Researcher: The target is human Spartin, with this sequence: GSSGSSGEPAEIKIIREAYKKAFLFVNKGLNTDELGQKEEAKNYYKQGIGHLLRGISISSKESEHTGPGWESARQMQQKMKETLQNVRTRLEILEKGLATSLQNDLQEVPSGPSSG

The starting nanobody, numbered sequentially along its chain, is: QVQLQESGGGLVQPGGSLRLSCAASGFTSLTYVMGWFRQAPGKEREFVAASLSIRALTNYADSVKGRFTISTDNAKNTVYLQMNSLNSGDTAVYYCAAGRSYDTGTLTPGTVDYWGQGTQVTVSS

Folding the sequences together gives this model.
Amino acid sequence: GSSGSSGEPAEIKIIREAYKKAFLFVNKGLNTDELGQKEEAKNYYKQGIGHLLRGISISSKESEHTGPGWESARQMQQKMKETLQNVRTRLEILEKGLATSLQNDLQEVPSGPSSG
Amino acid sequence: QVQLQESGGGLVQPGGSLRLSCAASGFTSLTYVMGWFRQAPGKEREFVAASLSIRALTNYADSVKGRFTISTDNAKNTVYLQMNSLNSGDTAVYYCAAGRSYDTGTLTPGTVDYWGQGTQVTVSS
Repeated sequence: GSSGSSGEPAEIKIIREAYKKAFLFVNKGLNTDELGQKEEAKNYYKQGIGHLLRGISISSKESEHTGPGWESARQMQQKMKETLQNVRTRLEILEKGLATSLQNDLQEVPSGPSSG
Repeated sequence: QVQLQESGGGLVQPGGSLRLSCAASGFTSLTYVMGWFRQAPGKEREFVAASLSIRALTNYADSVKGRFTISTDNAKNTVYLQMNSLNSGDTAVYYCAAGRSYDTGTLTPGTVDYWGQGTQVTVSS
């Protein structure tokens, strides 16, 4: 924390912080999803979506915002848009009750290897 | 049952291109870190590239940055490695890898849960 805030627009900071928070919650969603904790995973993904939407909502048009800081912010926003799409896809699967293969694969397949 | 099956290796001239594919089964590529390692004869297996599709993260080894591109087709549960501007230093067996290091979105040998069998890439004039 040396010189601090001079020269960086507040909007770029908001985009970066939204990305960081979205990142935190999506990772919590991924961890709980892997553990089979569906309700916790859905809750974390929803929180992640909120932060993604906030970061994406900040105007970053190239005609109005120039320089390497804004170029970096636009790249973050593109990643947030892609992440939003993918998290919504996963959330929808979880809300509809799941991937059938996960529930079917909780049991050993009788015709498979007997010694596992 | 988890399997990773690579394809697309072969012989190519310097400056040429190849596209590797890795079809995954038994888990979804959307929520896993998917990636590629390579191993030349007598050398350690080294990281090449990784992707965490759900977060749109990609990571590349410095030696391949700008020449290789990792991508994923989650509908086919498949990850790709587009290799351009190949040189003799890229000759290796390439291994598909999958793991759950979500915080970094990359892979180390210790964070890989599943390995493929490997596909040979040979760059020779």

Modeller: Every structure and binding effect here is computed rather than measured.

Researcher: The first mutant changes T to R at position 31, in the binder's CDR1. Would you keep it or drop it?

Modeller: Drop it; predicted binding suffers. The threonine rests against the target's L30 and R90. Arginine keeps both contacts and forms a salt bridge with the target's D33, but the pose shifts and its positive charge lies near the target's K38 and R90. In this pose, repulsion may outweigh the new bridge.

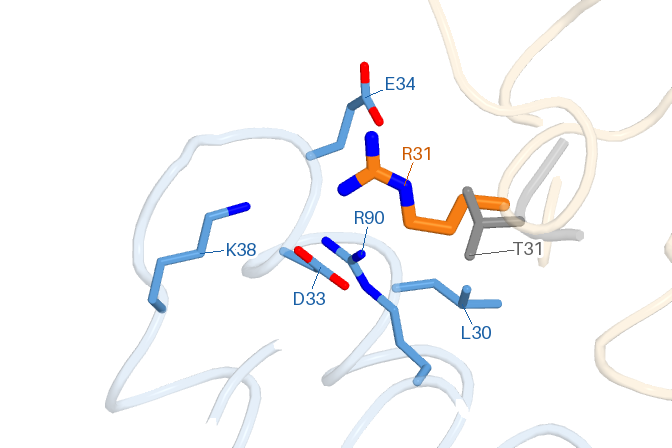
T to R at position 31, with the old side chain gray, the new one orange, and target residues L30, D33, K38 and R90 blue. Dashes in these pictures mark polar contacts in a single prediction; only those that persist from model to model count as bonds in the text.

Researcher: After T to E at position 31, does the binder hold the target more or less avidly?

Modeller: Much less avidly, the prediction suggests. No reliable pose emerges to compare with the threonine's contacts. Glutamate might seem a match for the target's R90, but the acidic D33 is also nearby and could repel it.

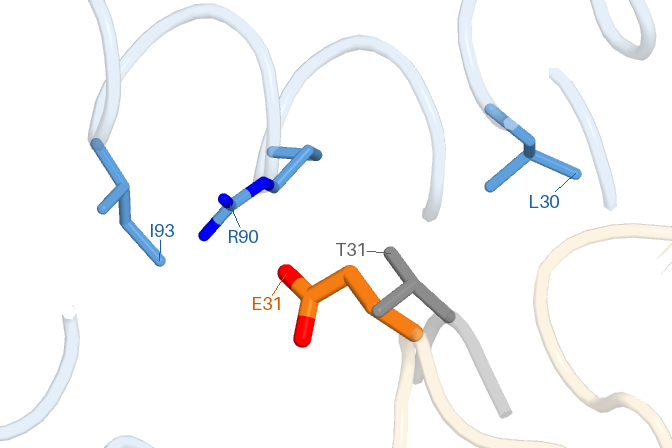
T to E at position 31, with target residues L30, R90 and I93.

Researcher: Suppose I say that T to V at position 31, with R to W at position 100 in CDR3, would impair recognition. True?

Modeller: True, predicted recognition is badly impaired, and the binder has no convincing placement. Valine removes threonine's hydroxyl, while tryptophan cannot make the salt bridge that binder R100 forms with target E34. Either change could be responsible.

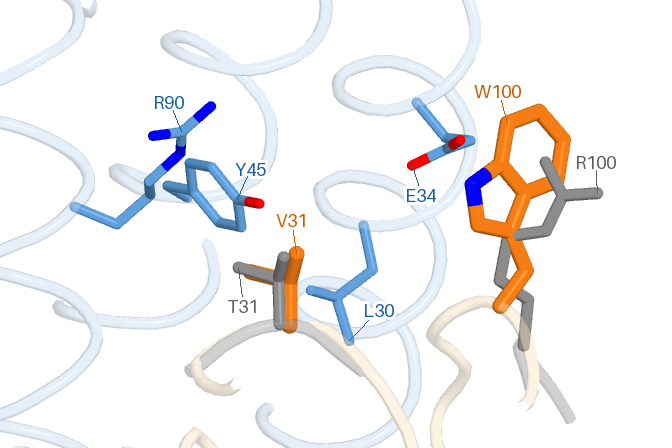
T to V at position 31 and R to W at position 100, laid onto the parent's pose, with target residues L30, E34 and R90.

Researcher: Does T to N at position 31 enhance affinity over the parent?

Modeller: No, computed affinity is diminished. Asparagine still touches the target's L30 but loses R90, and a new contact between binder Y32 and target E34 apparently fails to compensate. The starting design remains the parent.

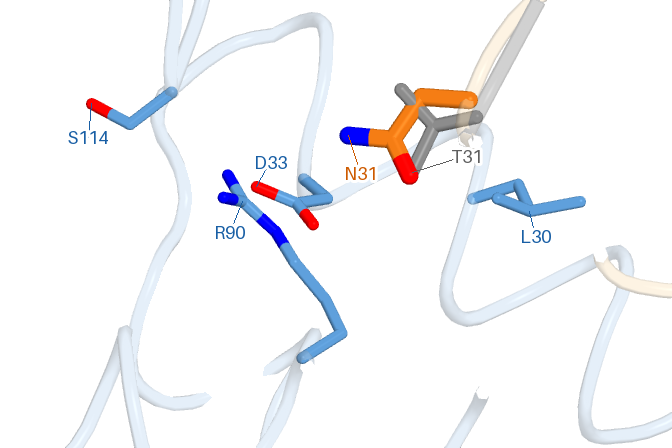
T to N at position 31, with target residues L30, D33 and R90.

Researcher: Does L to W at position 30 in CDR1, with I to F at position 54 in CDR2, give the target a stronger partner?

Modeller: Yes, a stronger predicted partner, and this mutant becomes the parent. The leucine lies against the target's N86; tryptophan adds T89 and R90. The isoleucine sits among the target's L30, N86, V87 and R90; phenylalanine keeps those, reaches V26 and Y45, and makes a backbone hydrogen bond to N86. As the pose shifts, packing against target N27 passes from binder R55 to binder Y102. The larger rings probably cover this partly hydrophobic helical surface more fully, though neither can be credited alone.

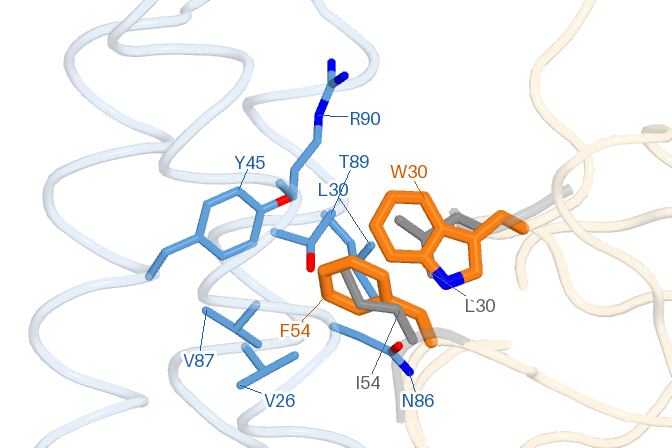
L to W at position 30 and I to F at position 54, with target residues V26, L30, Y45, N86, V87, T89 and R90.

Researcher: On that parent, how does T to R at position 31 alter the interaction?

Modeller: The modelled interaction is enhanced, so the arginine is carried forward with W30 and F54. Here the threonine touches only the target's L30. Arginine adds packing against R90 and salt bridges to the target's D33, D105 and E108. The pose shifts again, bringing binder T28 into a hydrogen bond with target D105 and binder W30 against target E108.

Researcher: Why does the same change fare differently now?

Modeller: Its surroundings differ. Earlier, the arginine bridged only to the target's D33 and lay near both K38 and R90. R90 is still close, but a cluster of acidic partners plausibly outweighs it.

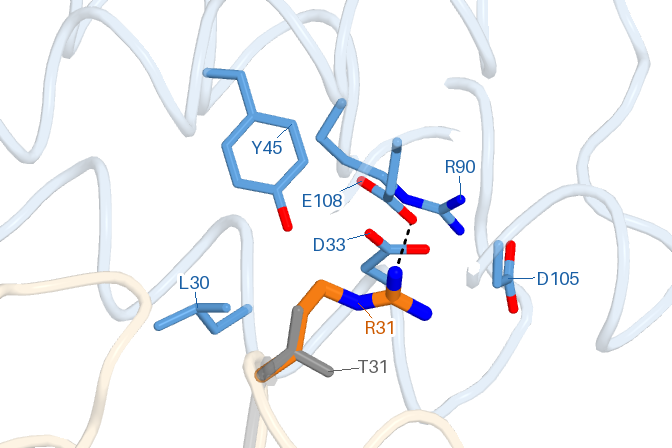
T to R at position 31, with the previous binder laid onto the new pose and target residues L30, D33, R90, D105 and E108.

Researcher: Would you keep or drop R to L at position 55, in CDR2?

Modeller: Drop it; predicted binding suffers greatly. The arginine lies across the target's F23 and V26 and hydrogen-bonds to N27. Leucine keeps the hydrophobic contacts and adds the target's L30 and a backbone bond to T83, but loses the N27 bond. The pose moves, separating binder T28 from target D105 and binder W30 from target N86 and E108. Arginine's polar tip may help hold the whole binder in register.

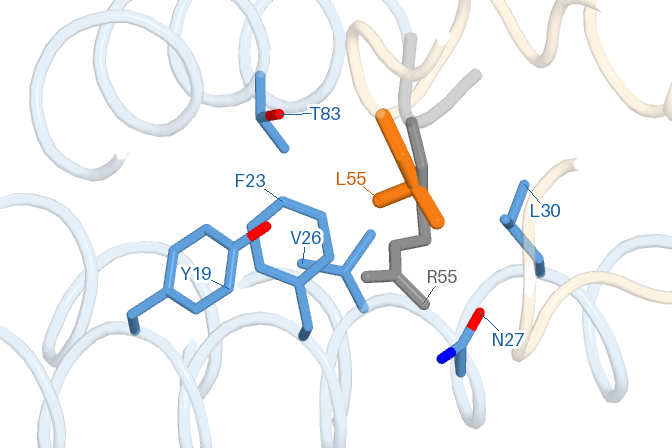
R to L at position 55, with target residues F23, V26, N27, L30 and T83.

Researcher: After F to S at position 54 and Y to L at position 102 in CDR3, is binding more or less avid?

Modeller: Far less avid in the prediction, which settles on no trustworthy pose. Serine is too small to cover phenylalanine's hydrophobic patch, and leucine lacks the flat ring that binder Y102 lays against the target's N27, L30 and N31. Both losses may contribute.

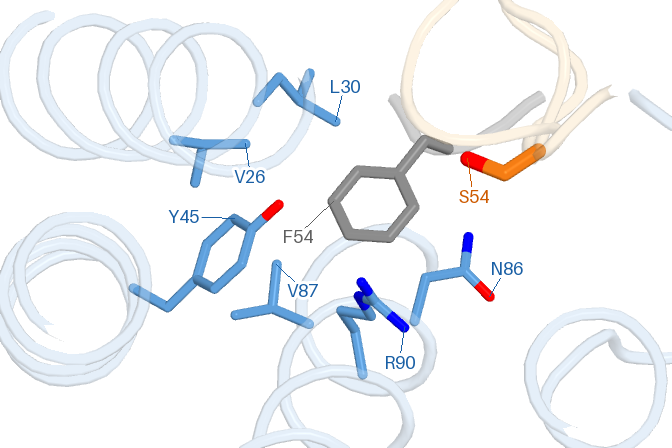
F to S at position 54, laid onto the parent's pose, with target residues V26, L30, Y45 and V87.

Researcher: Y to M at position 102 with D to I at position 103, both in CDR3, would impair recognition. Is that true?

Modeller: It is; predicted recognition is severely impaired. Methionine only grazes the target's L30 and E34, giving up the tyrosine's broader packing. Isoleucine rests on target N31, whereas the aspartate only brushes target N27. The pose shifts, and despite some new packing, binder T28 loses its bond to target D105 and binder W30 leaves target N86 and E108. The missing ring is a plausible cause, but it isn't isolated.

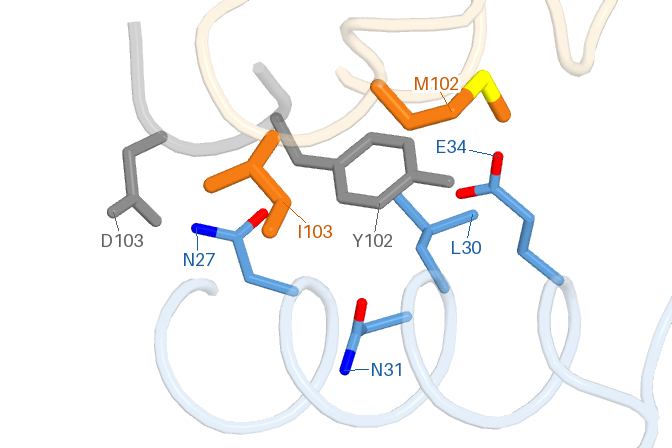
Y to M at position 102 and D to I at position 103, with target residues N27, L30, N31 and E34.

Researcher: Does R to I at position 55 show enhanced affinity?

Modeller: No, computed affinity is sharply diminished. Isoleucine keeps the target's F23 and V26 and touches T83, but cannot bond to N27. The same T28 and W30 contacts disappear from the binder as with leucine, although its R100 and Y102 gain polar links to target E34. Both replacements suggest that hydrophobic packing alone is insufficient here.

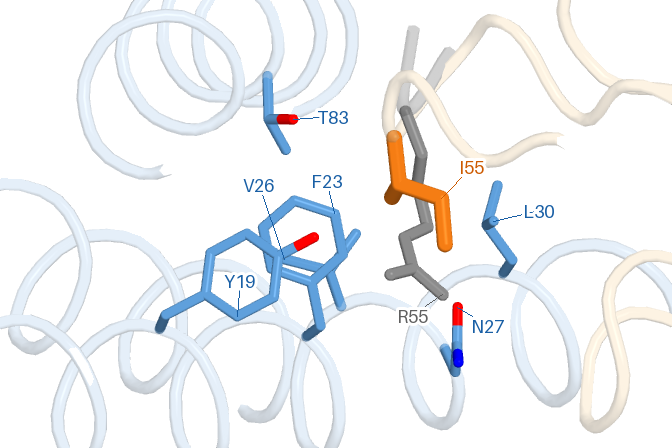
R to I at position 55, with target residues F23, V26, N27 and T83.

Researcher: Does T to I at position 28 in CDR1, with L to N at position 52 in CDR2, make a stronger partner?

Modeller: No, a much weaker one is predicted, with no dependable pose. Isoleucine lacks the hydroxyl that threonine can offer the target's D105. Binder L52 hardly meets target L30, so its contacts explain little, though asparagine might disturb the loop's shape.

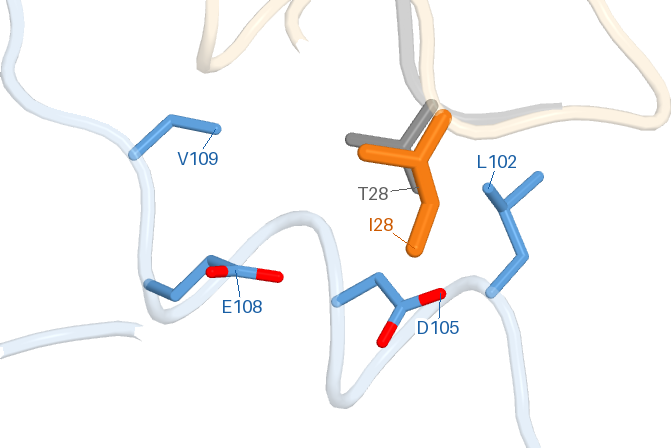
T to I at position 28, laid onto the parent's pose, with target residues L102, D105, E108 and V109.

Researcher: Tell me how S to K at position 51 in CDR2, with Y to Q at position 102, alters the interaction.

Modeller: The modelled interaction is greatly diminished. Neither serine nor lysine at 51 touches the target consistently, and glutamine loses the tyrosine's hold on the target's N27, L30 and N31. In the shifted pose, binder T28 loses its bond to target D105, and binder W30 leaves target N86 and P110. Losing the ring could explain this, but so could an indirect effect of the lysine.

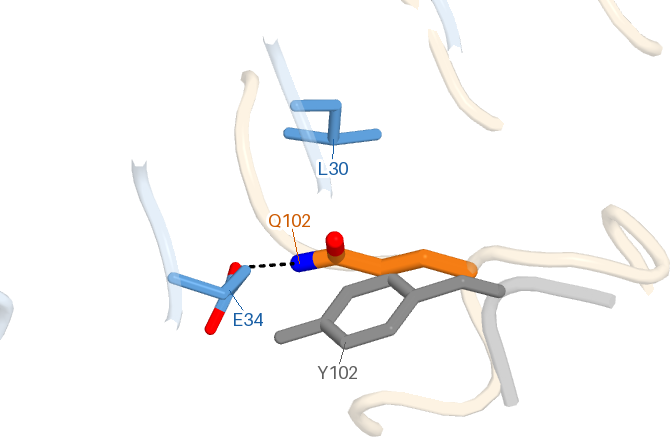
Y to Q at position 102, with the previous binder laid onto the new pose and target residues L30 and E34.

Researcher: Keep or drop R to N at position 31, with D to K at position 103?

Modeller: Drop it; expected binding falls steeply. Asparagine gives up the salt bridges to the target's D33, D105 and E108, and rests against the target's L102 instead. Lysine, like the aspartate, only skims target N27. The pose changes and CDR1 loses further contacts, while CDR3 gains links to target E34. The lost bridges seem the likelier cause, although the changes come together.

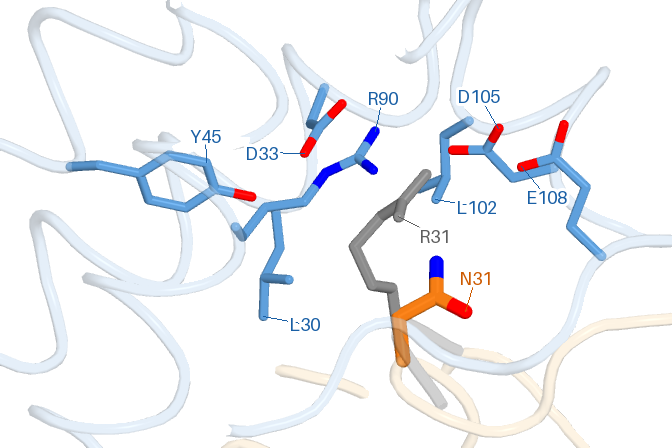
R to N at position 31, with target residues D33, R90, L102, D105 and E108.

Researcher: With F to I at position 54 and Y to R at position 102, does the binder bind more or less avidly?

Modeller: Much less avidly, by the prediction. Isoleucine retains the target's L30, N86 and V87 but loses V26, Y45, R90 and the backbone bond to N86. Arginine touches target L30 and hydrogen-bonds to target N31, but leaves N27. Binder W30 and R31 also lose target E108. A new hydrogen bond seems poor compensation for the lost aromatic packing.

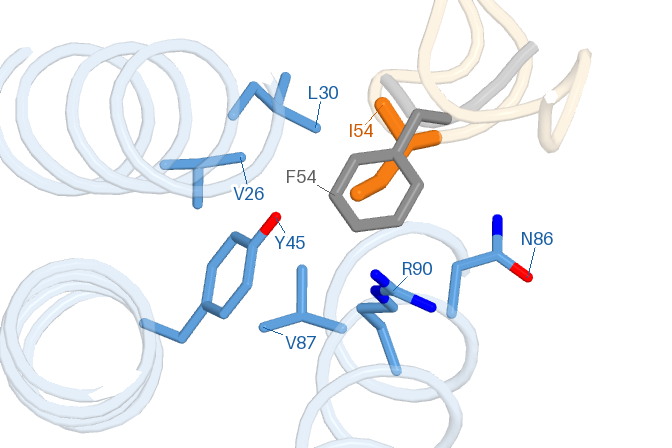
F to I at position 54, with target residues V26, L30, Y45, N86, V87 and R90.

Researcher: My claim is that F to N at position 54, with Y to R at position 102, would impair recognition. True?

Modeller: True, predicted recognition is heavily impaired, and no credible pose appears. The previous mutant has the same arginine yet keeps a pose, which suggests that polar asparagine suits the patch around the target's L30 and V87 even less than isoleucine does.

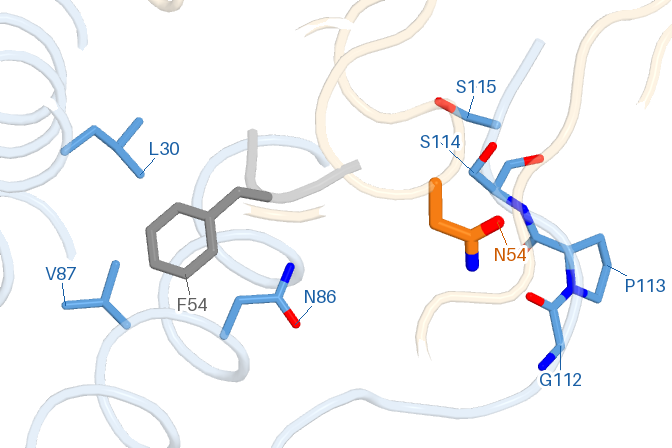
F to N at position 54, laid onto the parent's pose, with target residues L30, N86 and V87.

Researcher: Does R to S at position 31, with Y to D at position 102, enhance affinity?

Modeller: No, computed affinity is greatly diminished, and the binder's placement is uncertain. Serine cannot replace the arginine's salt bridges, while aspartate puts a charge where tyrosine covers the target's L30. Their shares of the loss can't be separated.

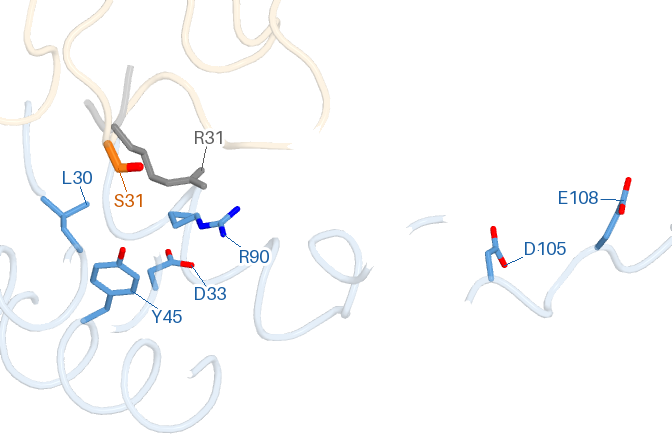
R to S at position 31, with target residues L30, D33, R90, D105 and E108.

Researcher: Which design comes out best overall?

Modeller: The one with L to W at position 30, T to R at position 31 and I to F at position 54. It has a confidently modelled interface and is predicted to bind far better than the start. Its sequence is: QVQLQESGGGLVQPGGSLRLSCAASGFTSWRYVMGWFRQAPGKEREFVAASLSFRALTNYADSVKGRFTISTDNAKNTVYLQMNSLNSGDTAVYYCAAGRSYDTGTLTPGTVDYWGQGTQVTVSS

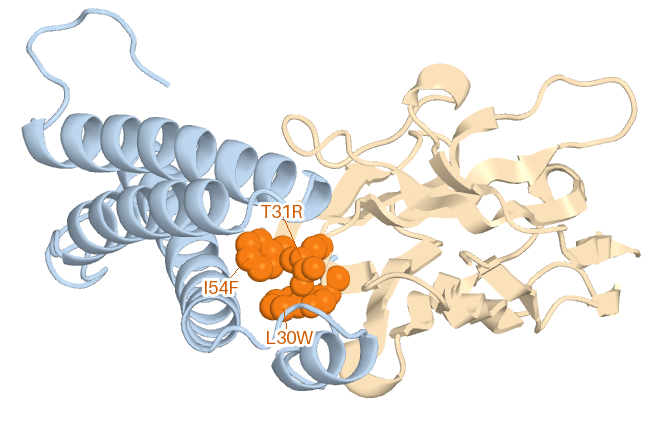
The whole final complex, with the target pale blue, the binder pale orange, and side chains that differ from the start as orange spheres.

Researcher: What does this target want from a binder?

Modeller: The predictions favor aromatic rings at binder positions 30 and 54, with F54 covering the target's V26, L30, Y45 and V87. With those rings present, they favor arginine at 31, facing the target's D33, D105 and E108. They also favor arginine at 55, which both packs on the target's F23 and V26 and bonds to N27. Binder Y102, against the target's N27, L30 and N31, and binder T28, bonded to target D105, look worth keeping, though neither is changed alone.

The predictions argue against purely hydrophobic replacements at 55, small or polar residues at 54, and acidic or short polar substitutes at 31. They also suggest judging a charge by its surroundings, since arginine at 31 helps only in the pose where it reaches the acidic cluster.